The target is a glutaredoxin domain-containing protein from an unclassified Alteromonas.

Target sequence: MKGETMFSLKKRRQKQRNALVSKAISKNSSEVTPGYEGLTLYHRKTCPFCRYVASYLKSKQLVLATRDITMRAAYAEELIKQGGKRQVPCLRIEQGSKVKWLYESADIVAYIEKYKPA

Starting nanobody, numbered sequentially along the chain: QLQLVETGGGLVKPGGSLRLSCVVSGFSVHENPMAWVRQAPGKELEWVSTIITLIGETYYEDSVRGRFTISTDNAKNTLYLQMSSLKPEDTAVYYCARSRGSGDDPKRNLDPWGQGTQVTVSS

Predicted complex (target, then binder):
């Protein structure tokens, strides 16, 4: 107990309760909302703040590309090496040749709220 | 302007109960993850509880689970912490905060947070 974070213990129980939410954040590229192709959400299904971002997206009827960092080691490596830290949720924002990495669920939601698809 | 105001602290005997309130203006407690944290004299900040109302989920530090209940009232834009079976070790200044939330650690990235309300558990 003392050696684990509160979220570590809650992750095991929460996994059973979040099957419905994981459906909302699992996407294939053909279902991405038009104009949002430059946004990719790095996430982990057991992360409450990732589920928070997913619920926000669902409430706005938005579908983004996603990369589950527990599904492929390469996704975690991208996040660490290119984004700077192994932390989720994280939004990868591609604008032309530029890539921006935005951490913090509140900042991600704020960015998407103001985002203007081309 | 964002503002969080905690009230409801006070002196209570061991085994007693207290309800803390946090009135929020400038943002929605329904749409933002919210947390209670506390700091005892001379100690580091300790996370107590988090609520993510948008997904209907609550989380508690192990030492308070079963004794404390976090909740919100959307109509009043207010966050609550109902504390029962209070112990001297619960003595602290209690702060409410918006959790800006990242990773698996709810203590990190709290901004903004309030001025705090003192809870003292003593015989």
């Amino acid at each position: 107990m003392k050696g684990e974070t509160m979220f570590s213990l809650k992750k095991r129980r929460q996994k059973q309760r979040n099957a419905l939410v994981s459906k909302a954040i699992s996407k294939n590229s053909s279902e991405v909302t038009p104009g949002y192709e430059g946004l990719t959400l790095y996430h982990r299904k057991t992360c409450p703040f990732c589920r928070y971002v997913a619920s926000y997206l669902k409430s706005k009827q938005l579908v983004l590309a996603t990369r589950d960092i527990t599904m492929r080691a390469a996704y975690a490596e991208e996040l660490i090496k290119q984004g700077g830290k192994r932390q989720v949720p994280c939004l990868r924002i591609e604008q032309g040749s530029k890539v921006k990495w935005l951490y913090e669920s509140a900042d991600i939601v704020a960015y998407i709220e103001k985002y203007k698809p081309a | 302007q964002l503002q969080l105001v905690e009230t409801g602290g006070g002196l209570v005997k061991p085994g007693g109960s207290l309800r803390l309130s946090c009135v929020v203006s400038g943002f929605s407690v329904h749409e933002n993850p919210m947390a209670w944290v506390r700091q005892a004299p001379g100690k580091e900040l300790e996370w107590v509880s988090t609520i993510i109302t948008l997904i209907g989920e609550t989380y508690y530090e192990d030492s308070v689970r079963g004794r404390f209940t976090i909740s919100t009232d959307n109509a009043k834009n207010t966050l609550y912490l109902q504390m029962s079976s209070l112990k001297p070790e619960d003595t602290a200044v209690y702060y409410c905060a918006r959790s800006r939330g990242s990773g698996d650690d709810p203590k990190r990235n709290l901004d903004p947070w309030g001025q705090g309300t003192q809870v003292t558990v003593s015989s």

All structures and all gains or losses in binding described here come from computation, and none has been checked by experiment.

The first mutant changes S to D at position 99, in the binder's CDR3, and the modelled interaction stays about as strong as in the starting design. Both serine and aspartate rest against target F49. The added negative charge finds no partner, which may be why it brings no advantage. The starting design remains the parent, the best design so far and the one from which the next mutant is made.

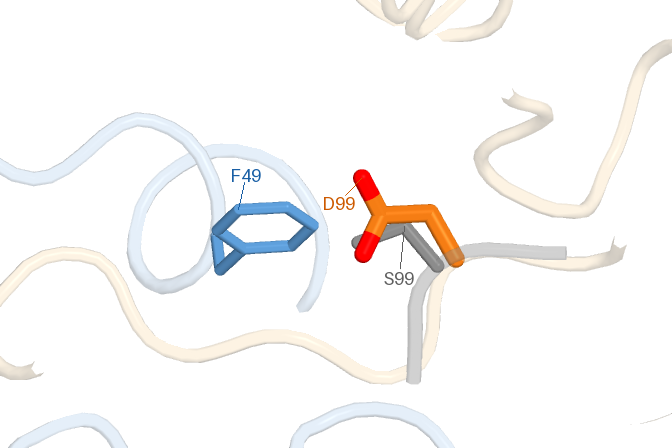
S to D at binder position 99 beside target F49, with the old side chain in gray, the new one in orange and the target in blue. Dashes in these pictures mark polar contacts in a single prediction; the text follows the consensus of the predictions, so the two can differ.

Changing R to E at position 100 together with S to Q at position 102 weakens the modelled interaction. In the parent's CDR3, R100 lies against target A106 and forms a salt bridge with target D107, while S102 hydrogen-bonds to target Q87 and touches target E104. The mutant cannot be placed on the target with confidence. Repulsion between the new glutamate and target D107 is a plausible cause, although its effect cannot be separated from that of the longer side chain at position 102.

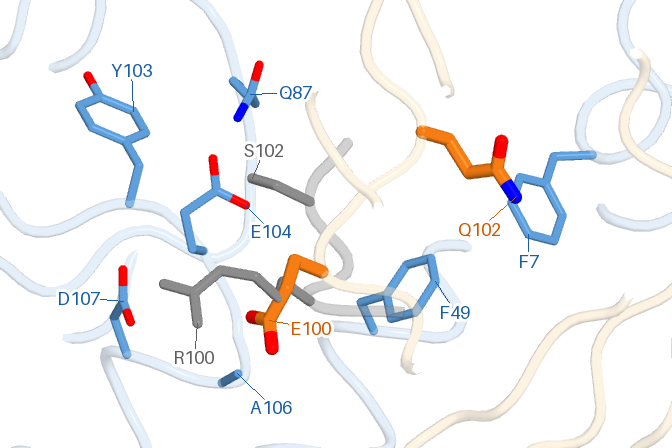
R to E at position 100 and S to Q at position 102, laid onto the parent's pose near target Q87, E104, A106 and D107.

With P to R at position 106, predicted binding is essentially unchanged. The proline has no lasting contact with the target, whereas the arginine reaches target F49. An arginine can lie against an aromatic ring, but here the extra contact yields no net gain, and the parent is kept.

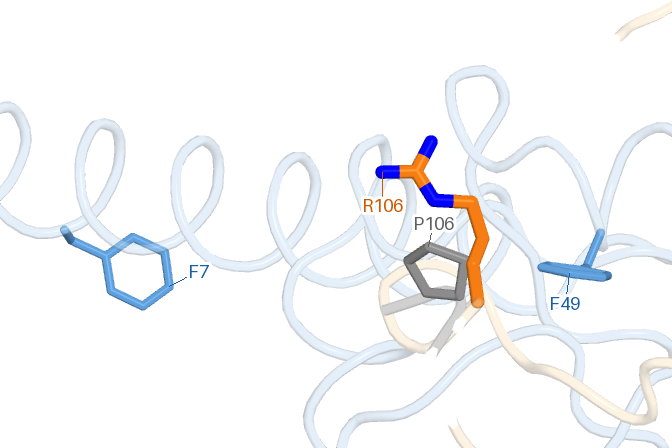
P to R at position 106, with target F7 and F49.

The next mutant combines G to L at position 101 with G to W at position 103, and its modelled interaction is weaker. Both binder glycines make main-chain hydrogen bonds, G101 to the backbone of target S105 and G103 to that of target V88. Such pairing requires a close approach, which glycine allows by having no side chain. The mutant has no reliable pose, but one or both bulky replacements may obstruct that approach or change the shape of the loop.

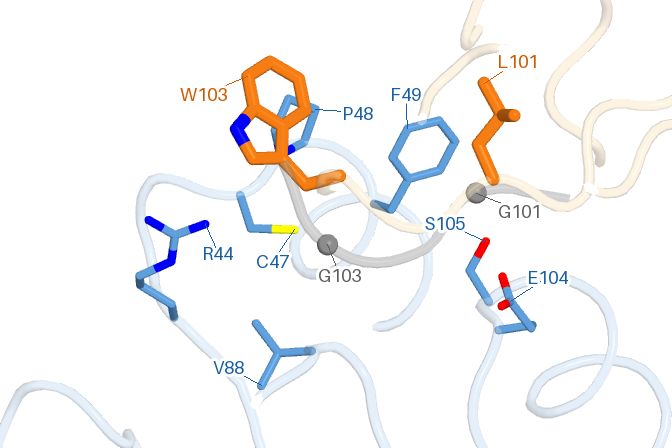
G to L at position 101 and G to W at position 103, among target residues including F49, V88 and S105.

In CDR2, I to M at position 55 and Y to I at position 59 together make the modelled interaction weaker. Both original residues meet target R51, the isoleucine by packing and the tyrosine through a hydrogen bond. The tyrosine also lies against target M6, F7 and P48. The new contacts are uncertain. Isoleucine has neither the reach nor the hydroxyl of tyrosine, which could explain the loss, though the more flexible methionine may contribute.

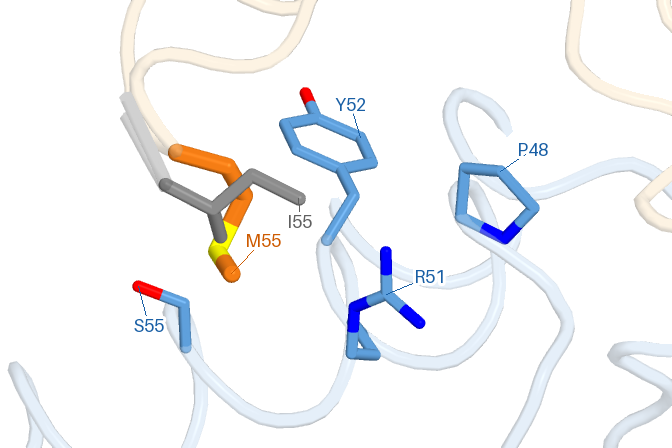
I to M at position 55, with target P48, R51, Y52 and S55.

Predicted binding also falls when E to N at position 57 is paired with S to R at position 102. Binder E57 forms a salt bridge with target R51 that a neutral asparagine cannot reproduce. At position 102, a long, charged side chain replaces the small serine that hydrogen-bonds to target Q87. No dependable pose emerges, and either substitution could be responsible.

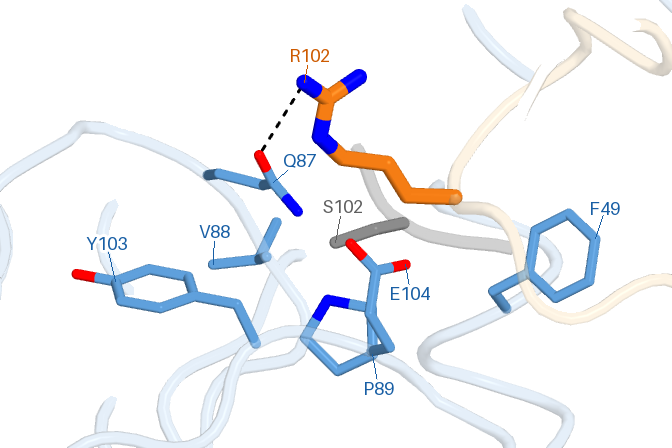
S to R at position 102, with target residues including Q87, V88 and E104.

A mutant carrying E to M at position 31 and R to Y at position 100 is predicted to bind about as well as the parent. In CDR1, residue 31 keeps its hydrogen bond to target Y52, which it makes through its backbone, and the methionine adds contact with target Y56. Binder Y100 still lies against target A106 but gives up the salt bridge to target D107. The gain may offset the loss, although the pose also shifts, which complicates that reading. Neither substitution is carried forward.

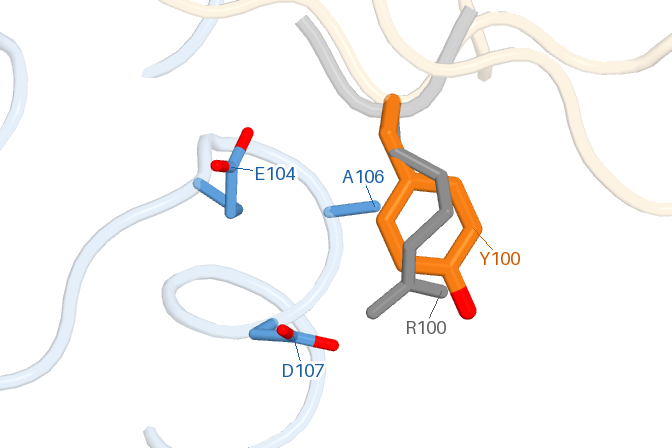
R to Y at position 100, near target E104, A106 and D107.

When P to I at position 106 is combined with N to S at position 109, the modelled interaction gets stronger. Isoleucine sets a nonpolar side chain against target F49, where proline made no steady contact. Serine preserves the hydrogen bond that asparagine made to target E104, and the neighbouring binder residue R108 gains a salt bridge to the same glutamate. Because arginine at position 106 also reached F49 without benefit, merely touching the ring seems insufficient. A better hydrophobic fit, an adjustment of the loop, or both may account for the gain. This double mutant becomes the parent.

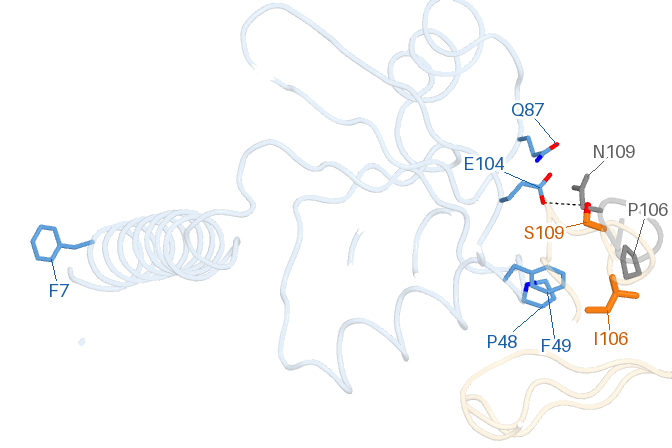
P to I at position 106 and N to S at position 109, with target residues including P48, F49 and E104.

On this parent, P to I at position 33 gives a weaker modelled interaction. The CDR1 proline sits against two aromatic residues of a target helix, F49 and Y52. Isoleucine is also nonpolar, yet the mutant finds no convincing pose. The site probably depends on proline's compact ring or its restraint of the backbone, and the proline stays.

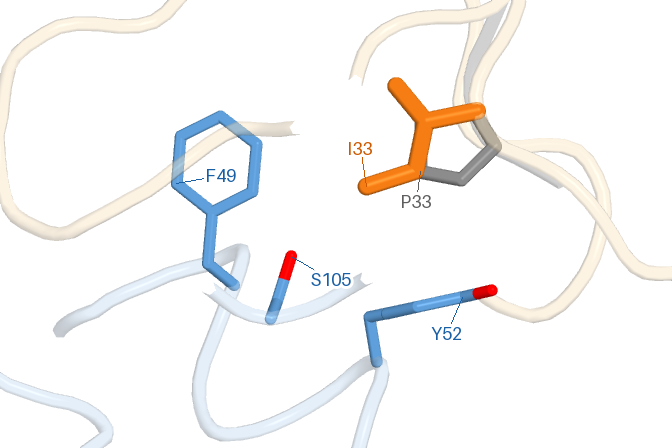
P to I at position 33, with target F49, Y52 and S105.

Substituting S to N at position 99 strengthens the modelled interaction. In the current parent the serine only grazes target F49, whereas asparagine makes fuller contact. Next to it, binder R100 gains a salt bridge to target E104 and a main-chain hydrogen bond with target S105, while binder R108 lets go of target Q87 and E104. The benefit may therefore lie partly in how the loop is seated. Aspartate, of similar size, did not help earlier, which suggests a preference for the neutral amide, although it was tried in a different parent. N99 is carried forward.

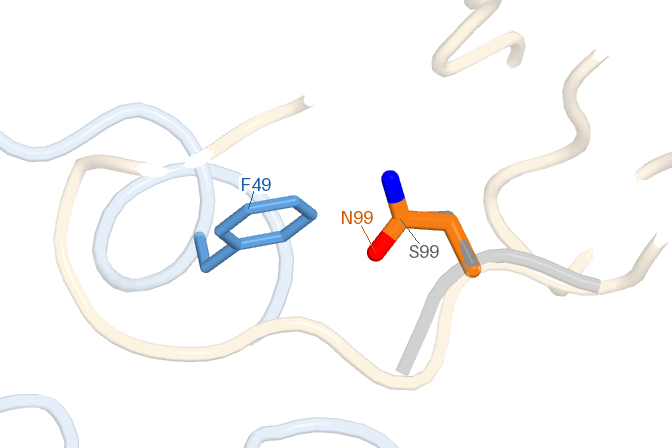
S to N at position 99 beside target F49, with the old binder laid onto the new pose.

The substitution I to L at position 106 makes no appreciable difference to predicted binding. Leucine lies against target F49 as isoleucine does, so this contact appears to tolerate either branching pattern. Hydrogen bonds appear from binder Y59 to target R51 and from binder S109 to target E104, without a net advantage. The parent keeps I106.

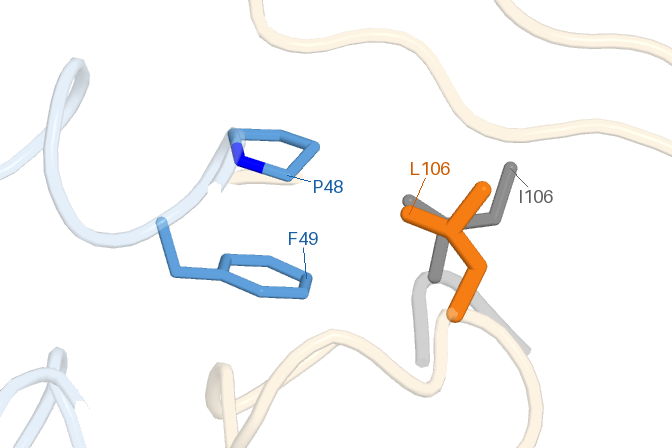
I to L at position 106, with target P48 and F49.

With N to L at position 99, the modelled interaction gets weaker. Leucine still contacts target F49, but binder R100 loses its salt bridge to target E104 and its backbone hydrogen bonding to target S105. A new contact between binder S102 and target Q87 evidently does not compensate. Although an aromatic neighbour might seem to invite a hydrophobic residue, asparagine appears better at supporting the adjacent polar contacts, and it is retained.

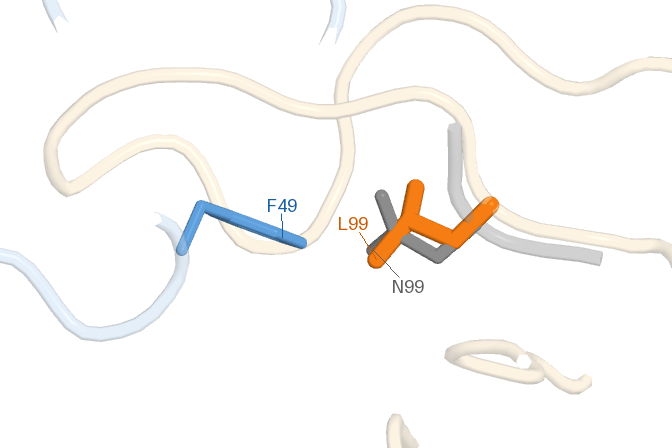
N to L at position 99, beside target F49.

Changing R to G at position 108 yields a stronger modelled interaction. Neither the parent's arginine nor the glycine has a persistent contact with the target, so direct contacts do not explain the result. Elsewhere, binder L54 gains contact with target S55, binder Y59 hydrogen-bonds to target R51, and binder I106 reaches target P48, while the bond between the backbones of binder R100 and target S105 is lost. Glycine may give CDR3 the freedom to let the whole binder settle differently. This mutant becomes the parent.

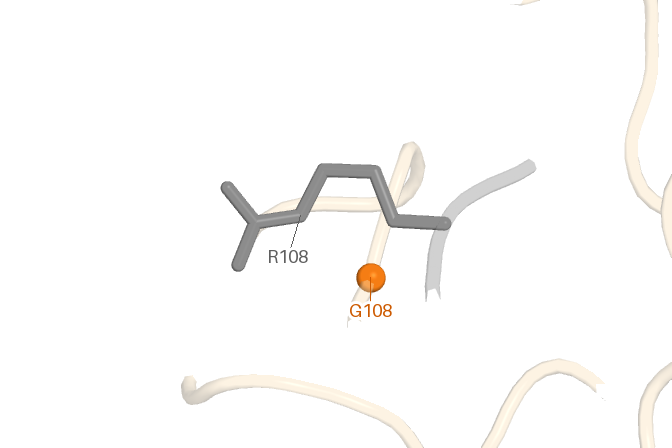
R to G at position 108, with no target residue near enough to be drawn.

Together, L to W at position 54 and E to P at position 57 make the modelled interaction far weaker. Binder L54 fits against Y52, S55 and Y56 of the target helix and makes a backbone hydrogen bond to that serine, while binder E57 pairs with target R51. Tryptophan may be too large for the leucine's place, and proline both removes the charge and constrains the backbone. The mutant's pose is too uncertain to distinguish these causes, and neither substitution is kept.

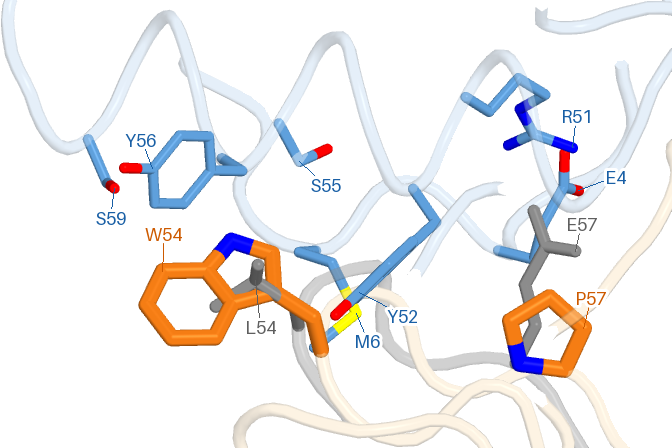
L to W at position 54 and E to P at position 57, with target residues including R51, Y52, S55 and Y56.

The mutant with Y to G at position 59 is predicted to bind more weakly than the parent. Tyrosine rests on target P48 and hydrogen-bonds to target R51, and glycine does neither. Binder I106 also loses contact with target P48 and F49, suggesting that the tyrosine helps position more than its own loop. New backbone hydrogen bonds from binder R100 and G101 to target S105 do not make up the difference, so Y59 stays.

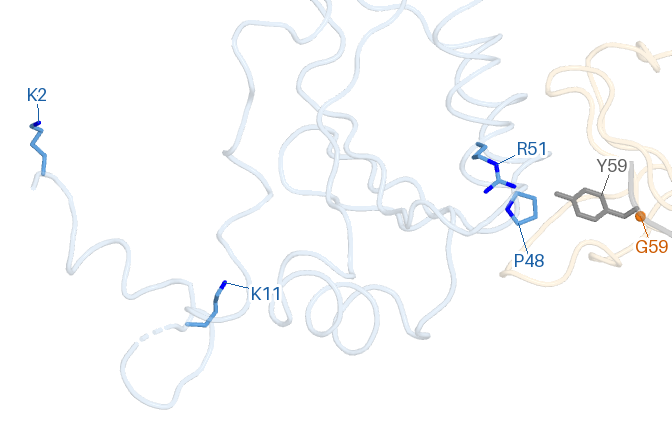
Y to G at position 59, with target K2, K11, P48 and R51.

The best design overall carries S to N at position 99, P to I at position 106, R to G at position 108 and N to S at position 109. Its modelled interaction is far stronger than that of the starting nanobody, and its interface is predicted with moderate confidence.

Final sequence: QLQLVETGGGLVKPGGSLRLSCVVSGFSVHENPMAWVRQAPGKELEWVSTIITLIGETYYEDSVRGRFTISTDNAKNTLYLQMSSLKPEDTAVYYCARNRGSGDDIKGSLDPWGQGTQVTVSS

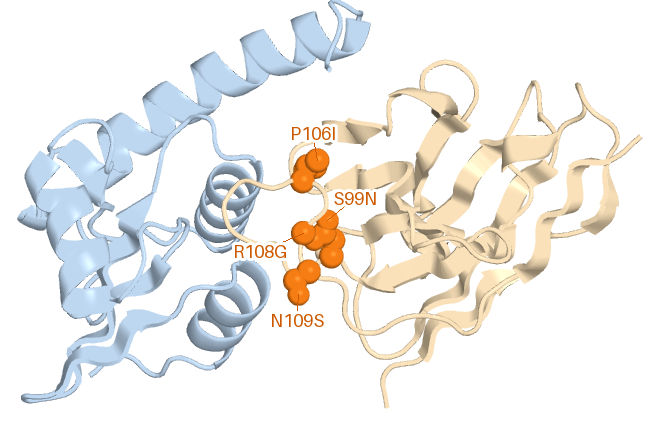
The final complex, with the target in pale blue, the binder in pale orange and the side chains that differ from the start as orange spheres.

The predictions favor a binder that covers the target's P48, F49 and Y52 with closely fitting, mostly nonpolar side chains. On the binder, these are proline at 33, isoleucine at 52, leucine at 54, tyrosine at 59 and an aliphatic residue at 106, where isoleucine and leucine perform alike. Position 99 also meets target F49, but does best with the neutral amide of asparagine. Complementary charges surround this patch: binder E57 pairs with target R51, binder R100 with target D107, and binder D104 with target R44. Target R51 is further held by binder I55 and Y59, and backbone hydrogen bonds anchor binder positions 31, 54 and 100. Away from direct contact, glycine is favored over arginine at binder position 108.

The predictions disfavor isoleucine at binder position 33, leucine at 99 and removal of the tyrosine side chain at 59. Paired substitutions, whose individual effects are unresolved, also argue against bulky residues in place of G101 and G103, longer side chains at 102, an acid at 100, tryptophan at 54 and loss of the acid at 57. In these models, the target is best served by keeping the CDR1 and CDR2 contacts intact while adjusting how CDR3 sits around target F49.